# Reshaping a minibinder against a MarR-type helix-turn-helix protein

The target, a bacterial HTH MarR-type domain-containing protein or one domain of it: MHSPKRKLFLDLVRAIFRVNGLLLADGDRMAERAGLTSARWKVIGIVALTSAGVTVPGIARALGQSRQAVQRITDVMQIDGLVRYEINPRHKRSSLVQLTDHGQQVYNELRAVQDPWAIGHTEDTSVEELESALRLMQRLINRME

The starting minibinder, 74 residues long: MSEEEREIIKALKAAIVAVSKRIKELEAELSRVESSGGGISDIEKKHRIADISSEIDKAKQKLRQLKMLLLISQ

This is the structural model for those sequences.
């Protein structure tokens, strides 16, 4: 005997994986148009969320990537003048990654590409629908963490 | 199990094999770039290593997703 709720949940899980793949593909295209790899785009976005900076382990958790891979990406981004490392006064072993003025400029240009993308995908979606979906996603995240 | 479900499982197993092979290929390419002694600058080498490392992590995430999809389909 099959539960309708269990079937719907498994369908939702499959939809989540499919949407995630499509979102990553869109992100790759947007980053490519800006002359960045998708990885650098995502790092810029994470670092831009806070003026205090973000540690490499913090970026790795946010991206679901290894600390080693993220360290390699941020090192290259420092060489390219997009980020800088600052001493973390609270945790001497963990440098803070911050955007340079150039990194901030690149972030602003990326937002100009991202905003039309978001508008296009939500043209026929209400704020109420988005809020409801977000509440469900947050509940699932809280249960799984 | 329906015919459609059997075809989905077959496709997932094939995708897992293909992604696993791609990971091994990317890891071999990373090793070659890391061990190269000349032909590219140190900065160019660092860029390639970072890009390949990112591709490996993306492929590993895809593999985990495919394995989870296979698990819930059985």
């Amino acid at each position: 005997m099959h539960s309708p709720k269990r079937k719907l949940f498994l369908d939702l899980v499959r939809a989540i994986f499919r949407v995630n793949g499509l979102l990553l593909a869109d992100g790759d295209r947007m980053a490519e148009r800006a002359g960045l790899t998708s990885a650098r785009w995502k790092v810029i976005g994470i670092v831009a969320l806070t003026s205090a900076g973000v540690t490499v382990p913090g970026i790795a958790r946010a991206l679901g990537q290894s600390r080693q891979a993220v360290q390699r990406i941020t090192d290259v981004m420092q060489i390219d003048g997009l980020v800088r490392y600052e001493i973390n006064p609270r945790h001497k072993r963990s440098s803070l990654v911050q955007l340079t003025d150039h990194g901030q400029q690149v972030y602003n240009e990326l937002r100009a590409v991202q905003d039309p993308w978001a508008i296009g995908h939500t043209e026929d979606t209400s704020v109420e629908e988005l809020e409801s979906a977000l509440r469900l996603m947050q509940r699932l995240i809280n249960r799984m963490e | 199990m329906s015919e459609e479900e059997r075809e989905i499982i077959k496709a997932l197993k094939a995708a897992i094999v293909a992604v696993s092979k791609r990971i091994k290929e990317l890891e071999a390419e990373l090793s070659r770039v890391e061990s190269s002694g000349g032909g590219i600058s140190d900065i160019e080498k660092k860029h390639r290593i970072a890009d390949i490392s990112s591709e490996i992590d993306k492929a590993k995430q895809k593999l985990r997703q495919l394995k989870m999809l296979l698990l819930i389909s059985q």

The site spans several target helices and an adjoining loop, and the binder meets it mainly with its second helix. Early in that helix, His47, Ile49, Ala50 and Ser53 lie along the target's Arg72, Val76 and Asp80. Binder Asp51 and Lys58 form salt bridges with target Arg40 and Asp28, while the helix's far end rests on target Leu10, Val13, Arg14 and Phe17.

All structures and outcomes here are computed rather than measured, with each effect judged by how the predicted interfaces score. Each step mutates the incumbent, the best binder so far, and is compared with it.

## Leu30→Ile and Asp57→Thr

What happens when Leu30→Ile in the first helix accompanies Asp57→Thr in the second?

The pair is predicted to bind worse, so the starting design stays. Leu30 has no steady target contact, whereas Asp57 touches target Gln65 and hydrogen-bonds to Ser66, including its backbone. The mutant cannot be placed reliably on the target, so its contacts offer no explanation.

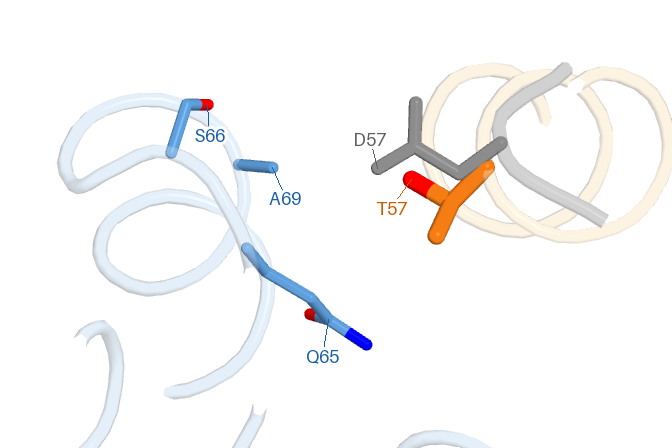
Asp57→Thr, with the old side chain in gray, the new one in orange, and target Gln65, Ser66 and Ala69 in blue. Each close-up shows one of several predicted models, with close polar atoms joined by dashes; the discussion ignores those that don't recur across predictions.

## Ser54→Trp

How does Ser54→Trp fare in the middle of the second helix?

It is far superior by the score and becomes the incumbent. Serine only grazes target Ala39, Gln65 and Ile73. Tryptophan packs against these and also Val43, Leu63 and Val70, while binder Ala50 gains contact with target Ile73. The large indole ring probably fills a mostly hydrophobic pocket that serine leaves open.

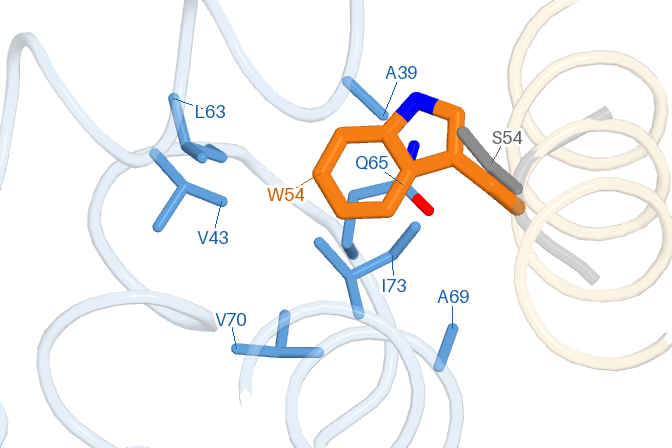
Ser54→Trp among target Ala39, Val43, Leu63, Gln65, Val70 and Ile73.

## Ala50→Ile

What does Ala50→Ile do, one helical turn from the tryptophan?

The mutant is predicted to bind far worse and is dropped. Alanine's methyl group sits against target Arg72, Ile73 and Val76, and with isoleucine no dependable bound arrangement emerges. The helices may lie too close here to admit a branched side chain.

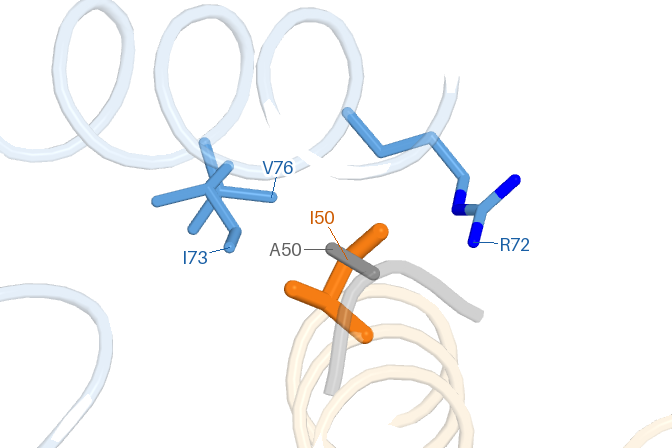
Ala50→Ile facing target Arg72, Ile73 and Val76.

## Gln61→Met

How does the target's loop receive Gln61→Met?

Predicted binding is about the same, and the incumbent keeps its glutamine. Gln61 touches target Gly64 and hydrogen-bonds to its backbone. Methionine keeps the contact without the bond, which suggests that this bond adds little on balance.

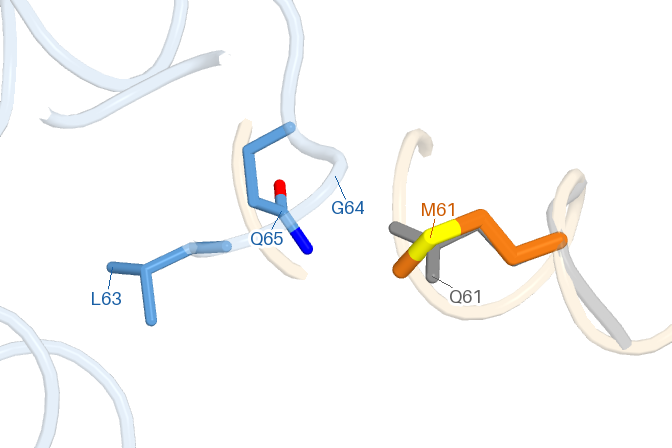
Gln61→Met beside target Leu63, Gly64 and Gln65.

## Ile49→Trp and Ala50→Met

What comes of enlarging two neighbors with Ile49→Trp and Ala50→Met?

By the score, the result is far inferior. In the incumbent both residues touch target Arg72, and Ala50 also meets Ile73 and Val76; the mutant's position on the target is uncertain. Crowding at position 50 would agree with the isoleucine result, though the new tryptophan may share the blame.

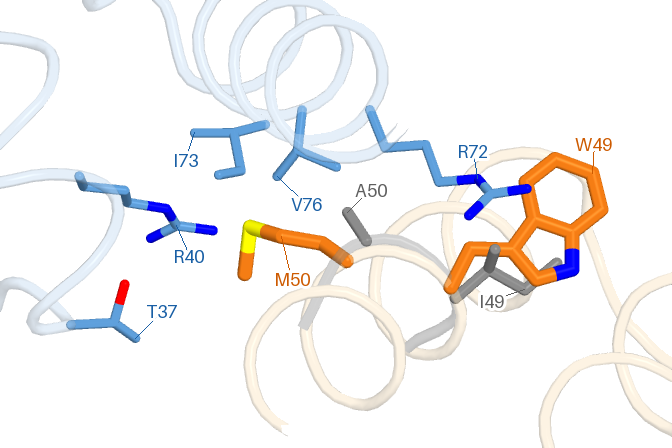
Ile49→Trp and Ala50→Met near target Arg40, Arg72, Ile73 and Val76.

## Lys46→Arg

Does it matter when Lys46→Arg trades one positive side chain for another?

The score is essentially level, and lysine stays. Lys46 merely brushes target Val76 and Ile79, whereas arginine forms a salt bridge with target Asp75. A charge pair at the rim of an interface competes with water, which may be why this one brings no clear gain.

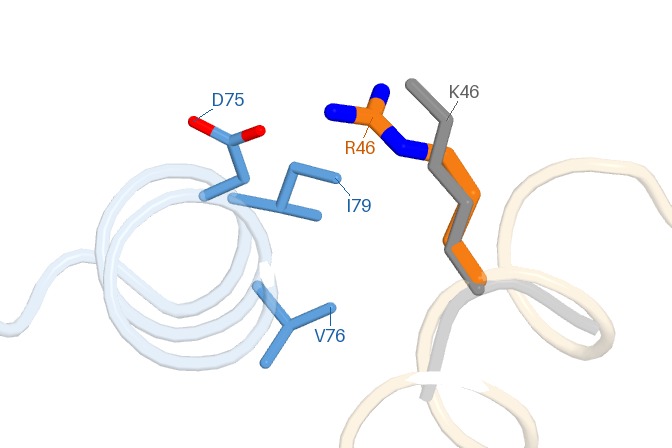
Lys46→Arg with target Asp75, Val76 and Ile79.

## Trp54→Ser and Gln61→Leu

Where does Trp54→Ser together with Gln61→Leu leave the design?

It is predicted to bind far worse. Serine skims target Ala39, Gln65 and Ile73 where tryptophan packs extensively, and Leu61 loses glutamine's hold on target Gly64. The earlier comparison of serine and tryptophan alone points to the vacated pocket as the likely main cost.

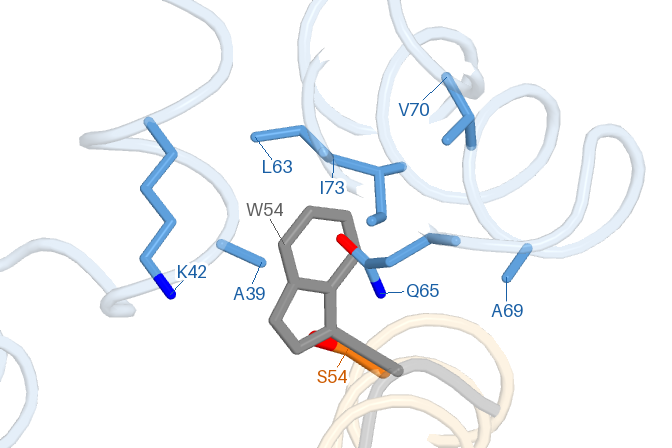
Trp54→Ser amid target Ala39, Leu63, Gln65, Val70 and Ile73.

## Trp54→His and Ser73→Gln

What about Trp54→His, paired with Ser73→Gln near the binder's end?

This combination is inferior by the score. Histidine touches target Ala39 and hydrogen-bonds to target Gln65, but gives up Val43, Leu63, Val70 and Ile73. Gln73 loses serine's faint contact with target Arg14. A smaller, more polar ring plausibly suits the pocket less well, although the two effects are not separated.

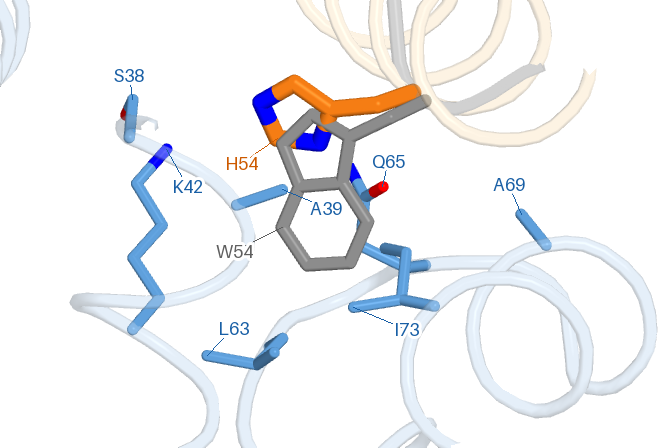
Trp54→His near target Ala39, Leu63, Gln65 and Ile73.

## Asp57→Leu

What follows when Asp57→Leu replaces a carboxylate with hydrocarbon?

The design is predicted to bind far worse. Aspartate's hydrogen bonds to target Ser66 vanish, and leucine scarcely reaches target Gln65, Ser66 and Ala69. Binder Ser53 also loses target Ala69, and Trp54 loses target Val43. Nonpolar bulk seems to fit this polar spot poorly and to unsettle nearby packing.

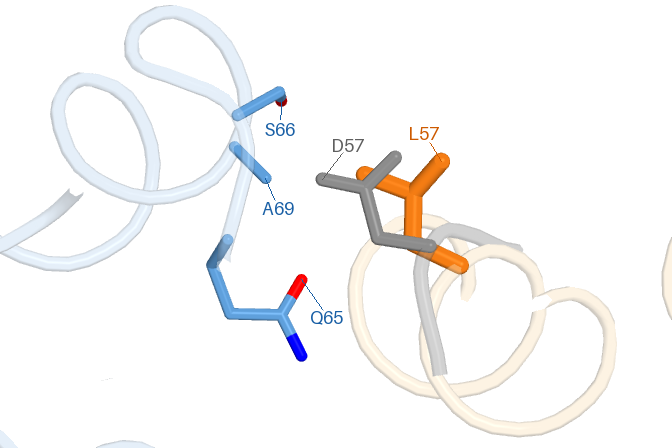
Asp57→Leu opposite target Gln65, Ser66 and Ala69.

## Trp54→Phe

How does another aromatic ring compare, with Trp54→Phe alone?

Phenylalanine is inferior by the score, so tryptophan remains. The new ring keeps target Ala39, Gln65 and Ile73 and adds Lys42, but misses Val43, Leu63 and Val70. Binder Lys58 also ends up near the like-charged target Lys42. Aromatic character apparently needs the reach of the indole to fill this pocket.

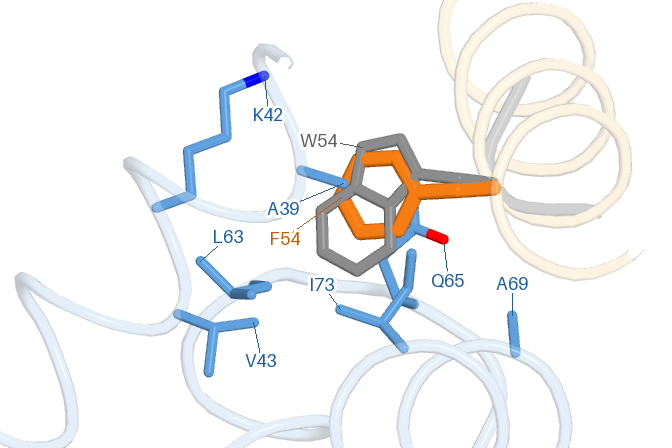
Trp54→Phe among target Ala39, Lys42, Val43, Leu63, Gln65 and Ile73.

## Asp51→His and Gln65→Ile

What is the effect of Asp51→His along with the binder's own Gln65→Ile?

Together they give a design predicted to bind worse. Histidine loses aspartate's salt bridge to target Arg40 and finds no steady partner, while isoleucine lies on target Phe17 as glutamine does. The missing charge pair is the likelier cause, but neither mutation is tested alone.

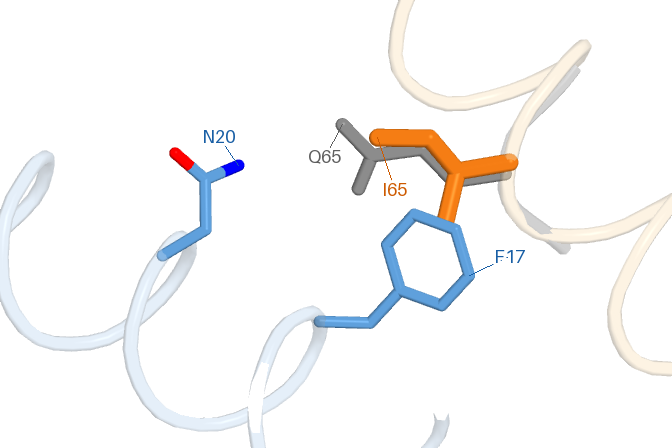
Binder Gln65→Ile beside target Phe17 and Asn20.

## Met68→Phe

What does Met68→Phe change toward the end of the second helix?

The score hardly moves, and methionine is retained. Both side chains rest against target Phe17. Either a flexible or an aromatic hydrophobic group appears able to cover this patch, with no evident reward for putting two rings together.

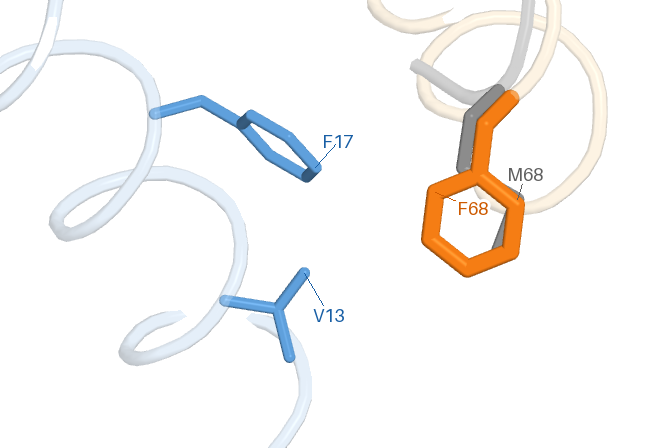
Met68→Phe next to target Val13 and Phe17.

## Ile49→Gly

What happens when Ile49→Gly removes a side chain altogether?

The mutant is predicted to bind about as well as the incumbent, which stays. Isoleucine's packing against target Arg72 dwindles to a glancing touch, and binder Ser53 loses its hydrogen bond to the same arginine. These contacts with a long, flexible side chain may contribute little.

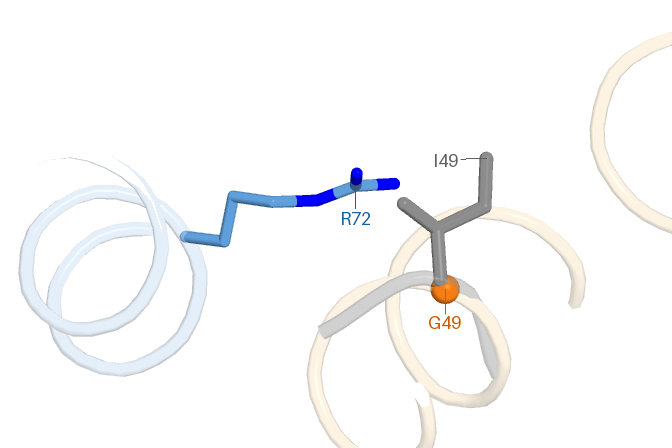
Ile49→Gly alongside target Arg72.

## His47→Phe

How does His47→Phe fare early in the second helix?

It is inferior by the score. Histidine touches target Val76 and hydrogen-bonds to Asp80; phenylalanine contacts both, plus target Ile79, but cannot form the bond. Binder Lys46 also gains contact with Ile79, and Trp54 with target Lys42. The extra packing apparently fails to make up for depriving the carboxylate of a polar partner.

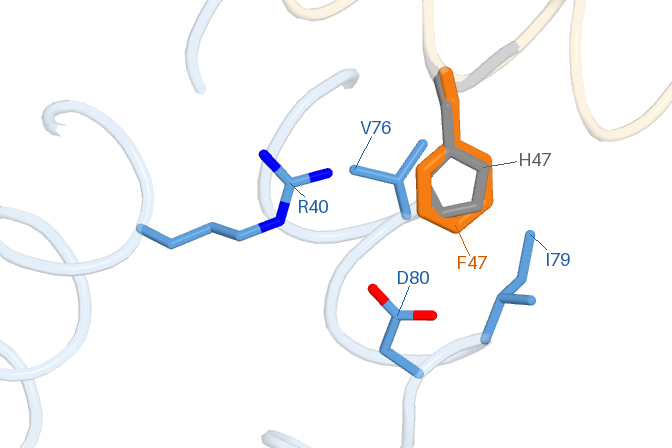
His47→Phe with target Arg40, Val76, Ile79 and Asp80.

## Asp57→Tyr

What does Asp57→Tyr do beside the target's loop?

The tyrosine variant is predicted to bind worse. Its ring lies against target Gln65 and Ser66 without aspartate's hydrogen bonds. Trp54 gains target Ala69, but binder Ser53 loses it, and Gln61 loses its bond to the backbone of target Gly64. As with leucine, added bulk seems a poor exchange for polar contacts here.

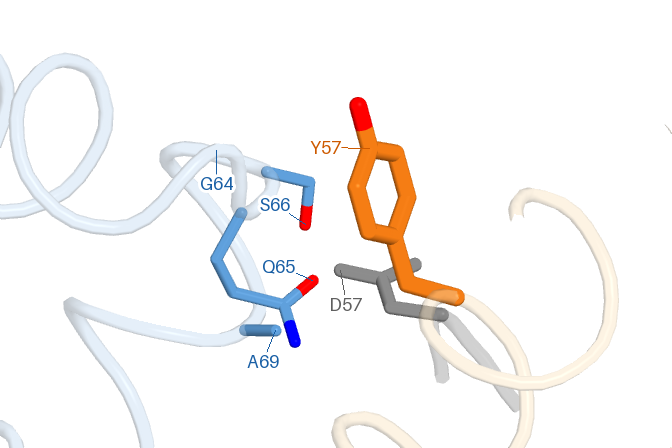
Asp57→Tyr near target Gly64, Gln65, Ser66 and Ala69.

## His47→Leu and Trp54→Val

How do aliphatic side chains compare with rings in His47→Leu and Trp54→Val?

They are far inferior by the score, and no trustworthy placement on the target is found. The mutations remove both the hydrogen-bonding partner of target Asp80 and the indole that reaches target Val43, Leu63 and Val70. Earlier single mutations suggest that each loss could contribute.

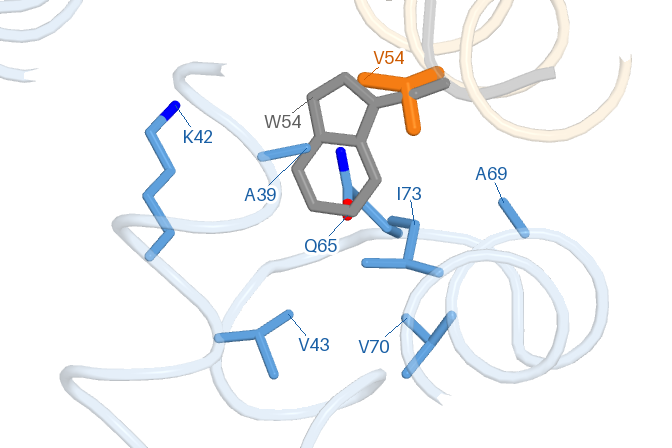
Trp54→Val amid target Ala39, Val43, Gln65, Val70 and Ile73.

## Trp54→Thr and Ile72→Leu

What results from combining Trp54→Thr with Ile72→Leu?

This design is predicted to bind far worse. Of tryptophan's target contacts, threonine retains only Ala39 and Ile73. Binder Ile72 rests on target Leu10 and Arg14, whereas leucine only skims that patch. An underfilled pocket fits the other results at position 54, though looser packing at the helix end may add to the loss.

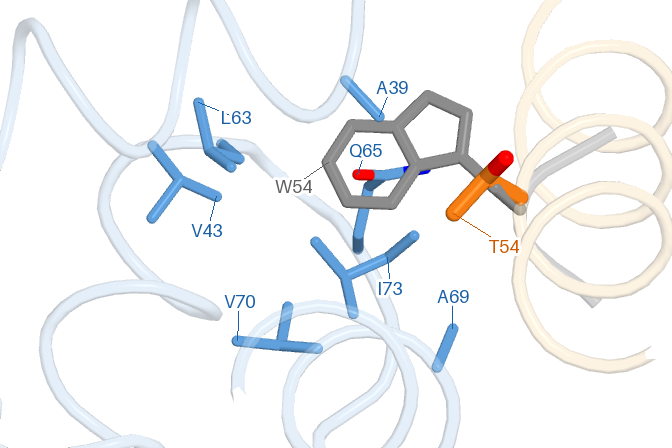
Trp54→Thr among target Ala39, Val43, Leu63, Val70 and Ile73.

## Asp57→Gly and Lys58→Glu

What happens when Asp57→Gly removes one charge and Lys58→Glu reverses the next?

The pair is predicted to bind better, and both mutations enter the incumbent. Glycine gives up the bonds to target Ser66 and just brushes target Gln65. Position 58 trades its salt bridge with target Asp28 for one with Lys42 and a hydrogen bond to Ser38. Trp54 gains a backbone hydrogen bond with target Gln65, and Gln61 bonds to the backbone of target Leu63.

Glutamate may suit the surroundings of target Lys42, while glycine may let the loop settle closer than bulkier replacements allow. Neither mutation can be credited alone.

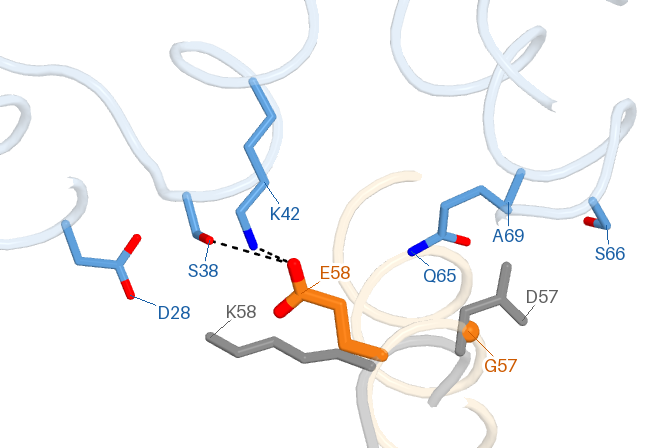
Asp57→Gly and Lys58→Glu with target Asp28, Ser38, Lys42, Gln65 and Ser66.

## The design with Ser54→Trp, Asp57→Gly and Lys58→Glu

The best design overall, predicted to bind far better than the start: MSEEEREIIKALKAAIVAVSKRIKELEAELSRVESSGGGISDIEKKHRIADISWEIGEAKQKLRQLKMLLLISQ

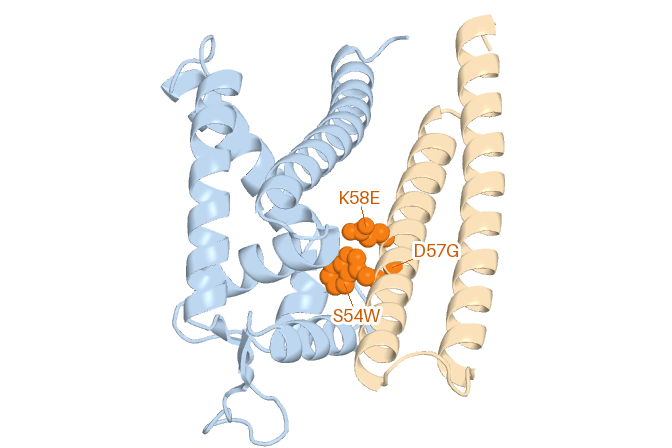
The whole complex, with the target in pale blue, the binder in pale orange, and side chains that differ from the start as orange spheres.

What does this target want from a binder?

Above all, the predictions favor tryptophan at binder position 54, in the pocket lined by target Ala39, Val43, Leu63, Val70 and Ile73. Serine and phenylalanine are inferior by the score in direct comparisons, as are the paired mutations that include histidine, valine or threonine there.

Around that anchor, they favor a small Ala50 against the target helix, a hydrogen-bonding His47 facing target Asp80 and, less certainly, an acidic Asp51 facing target Arg40. Gly57 and Glu58 are favored as a pair, with the glutamate meeting target Ser38 and Lys42. Binder Gln65, Met68, Leu69 and Ile72 cover the target patch from Leu10 to Phe17, and the single mutations tried at positions 46, 49, 61 and 68 make little difference.

The predictions argue against shrinking the anchor, enlarging position 50, placing bulky side chains at 57, or trading the hydrogen bond to target Asp80 for more hydrophobic contact.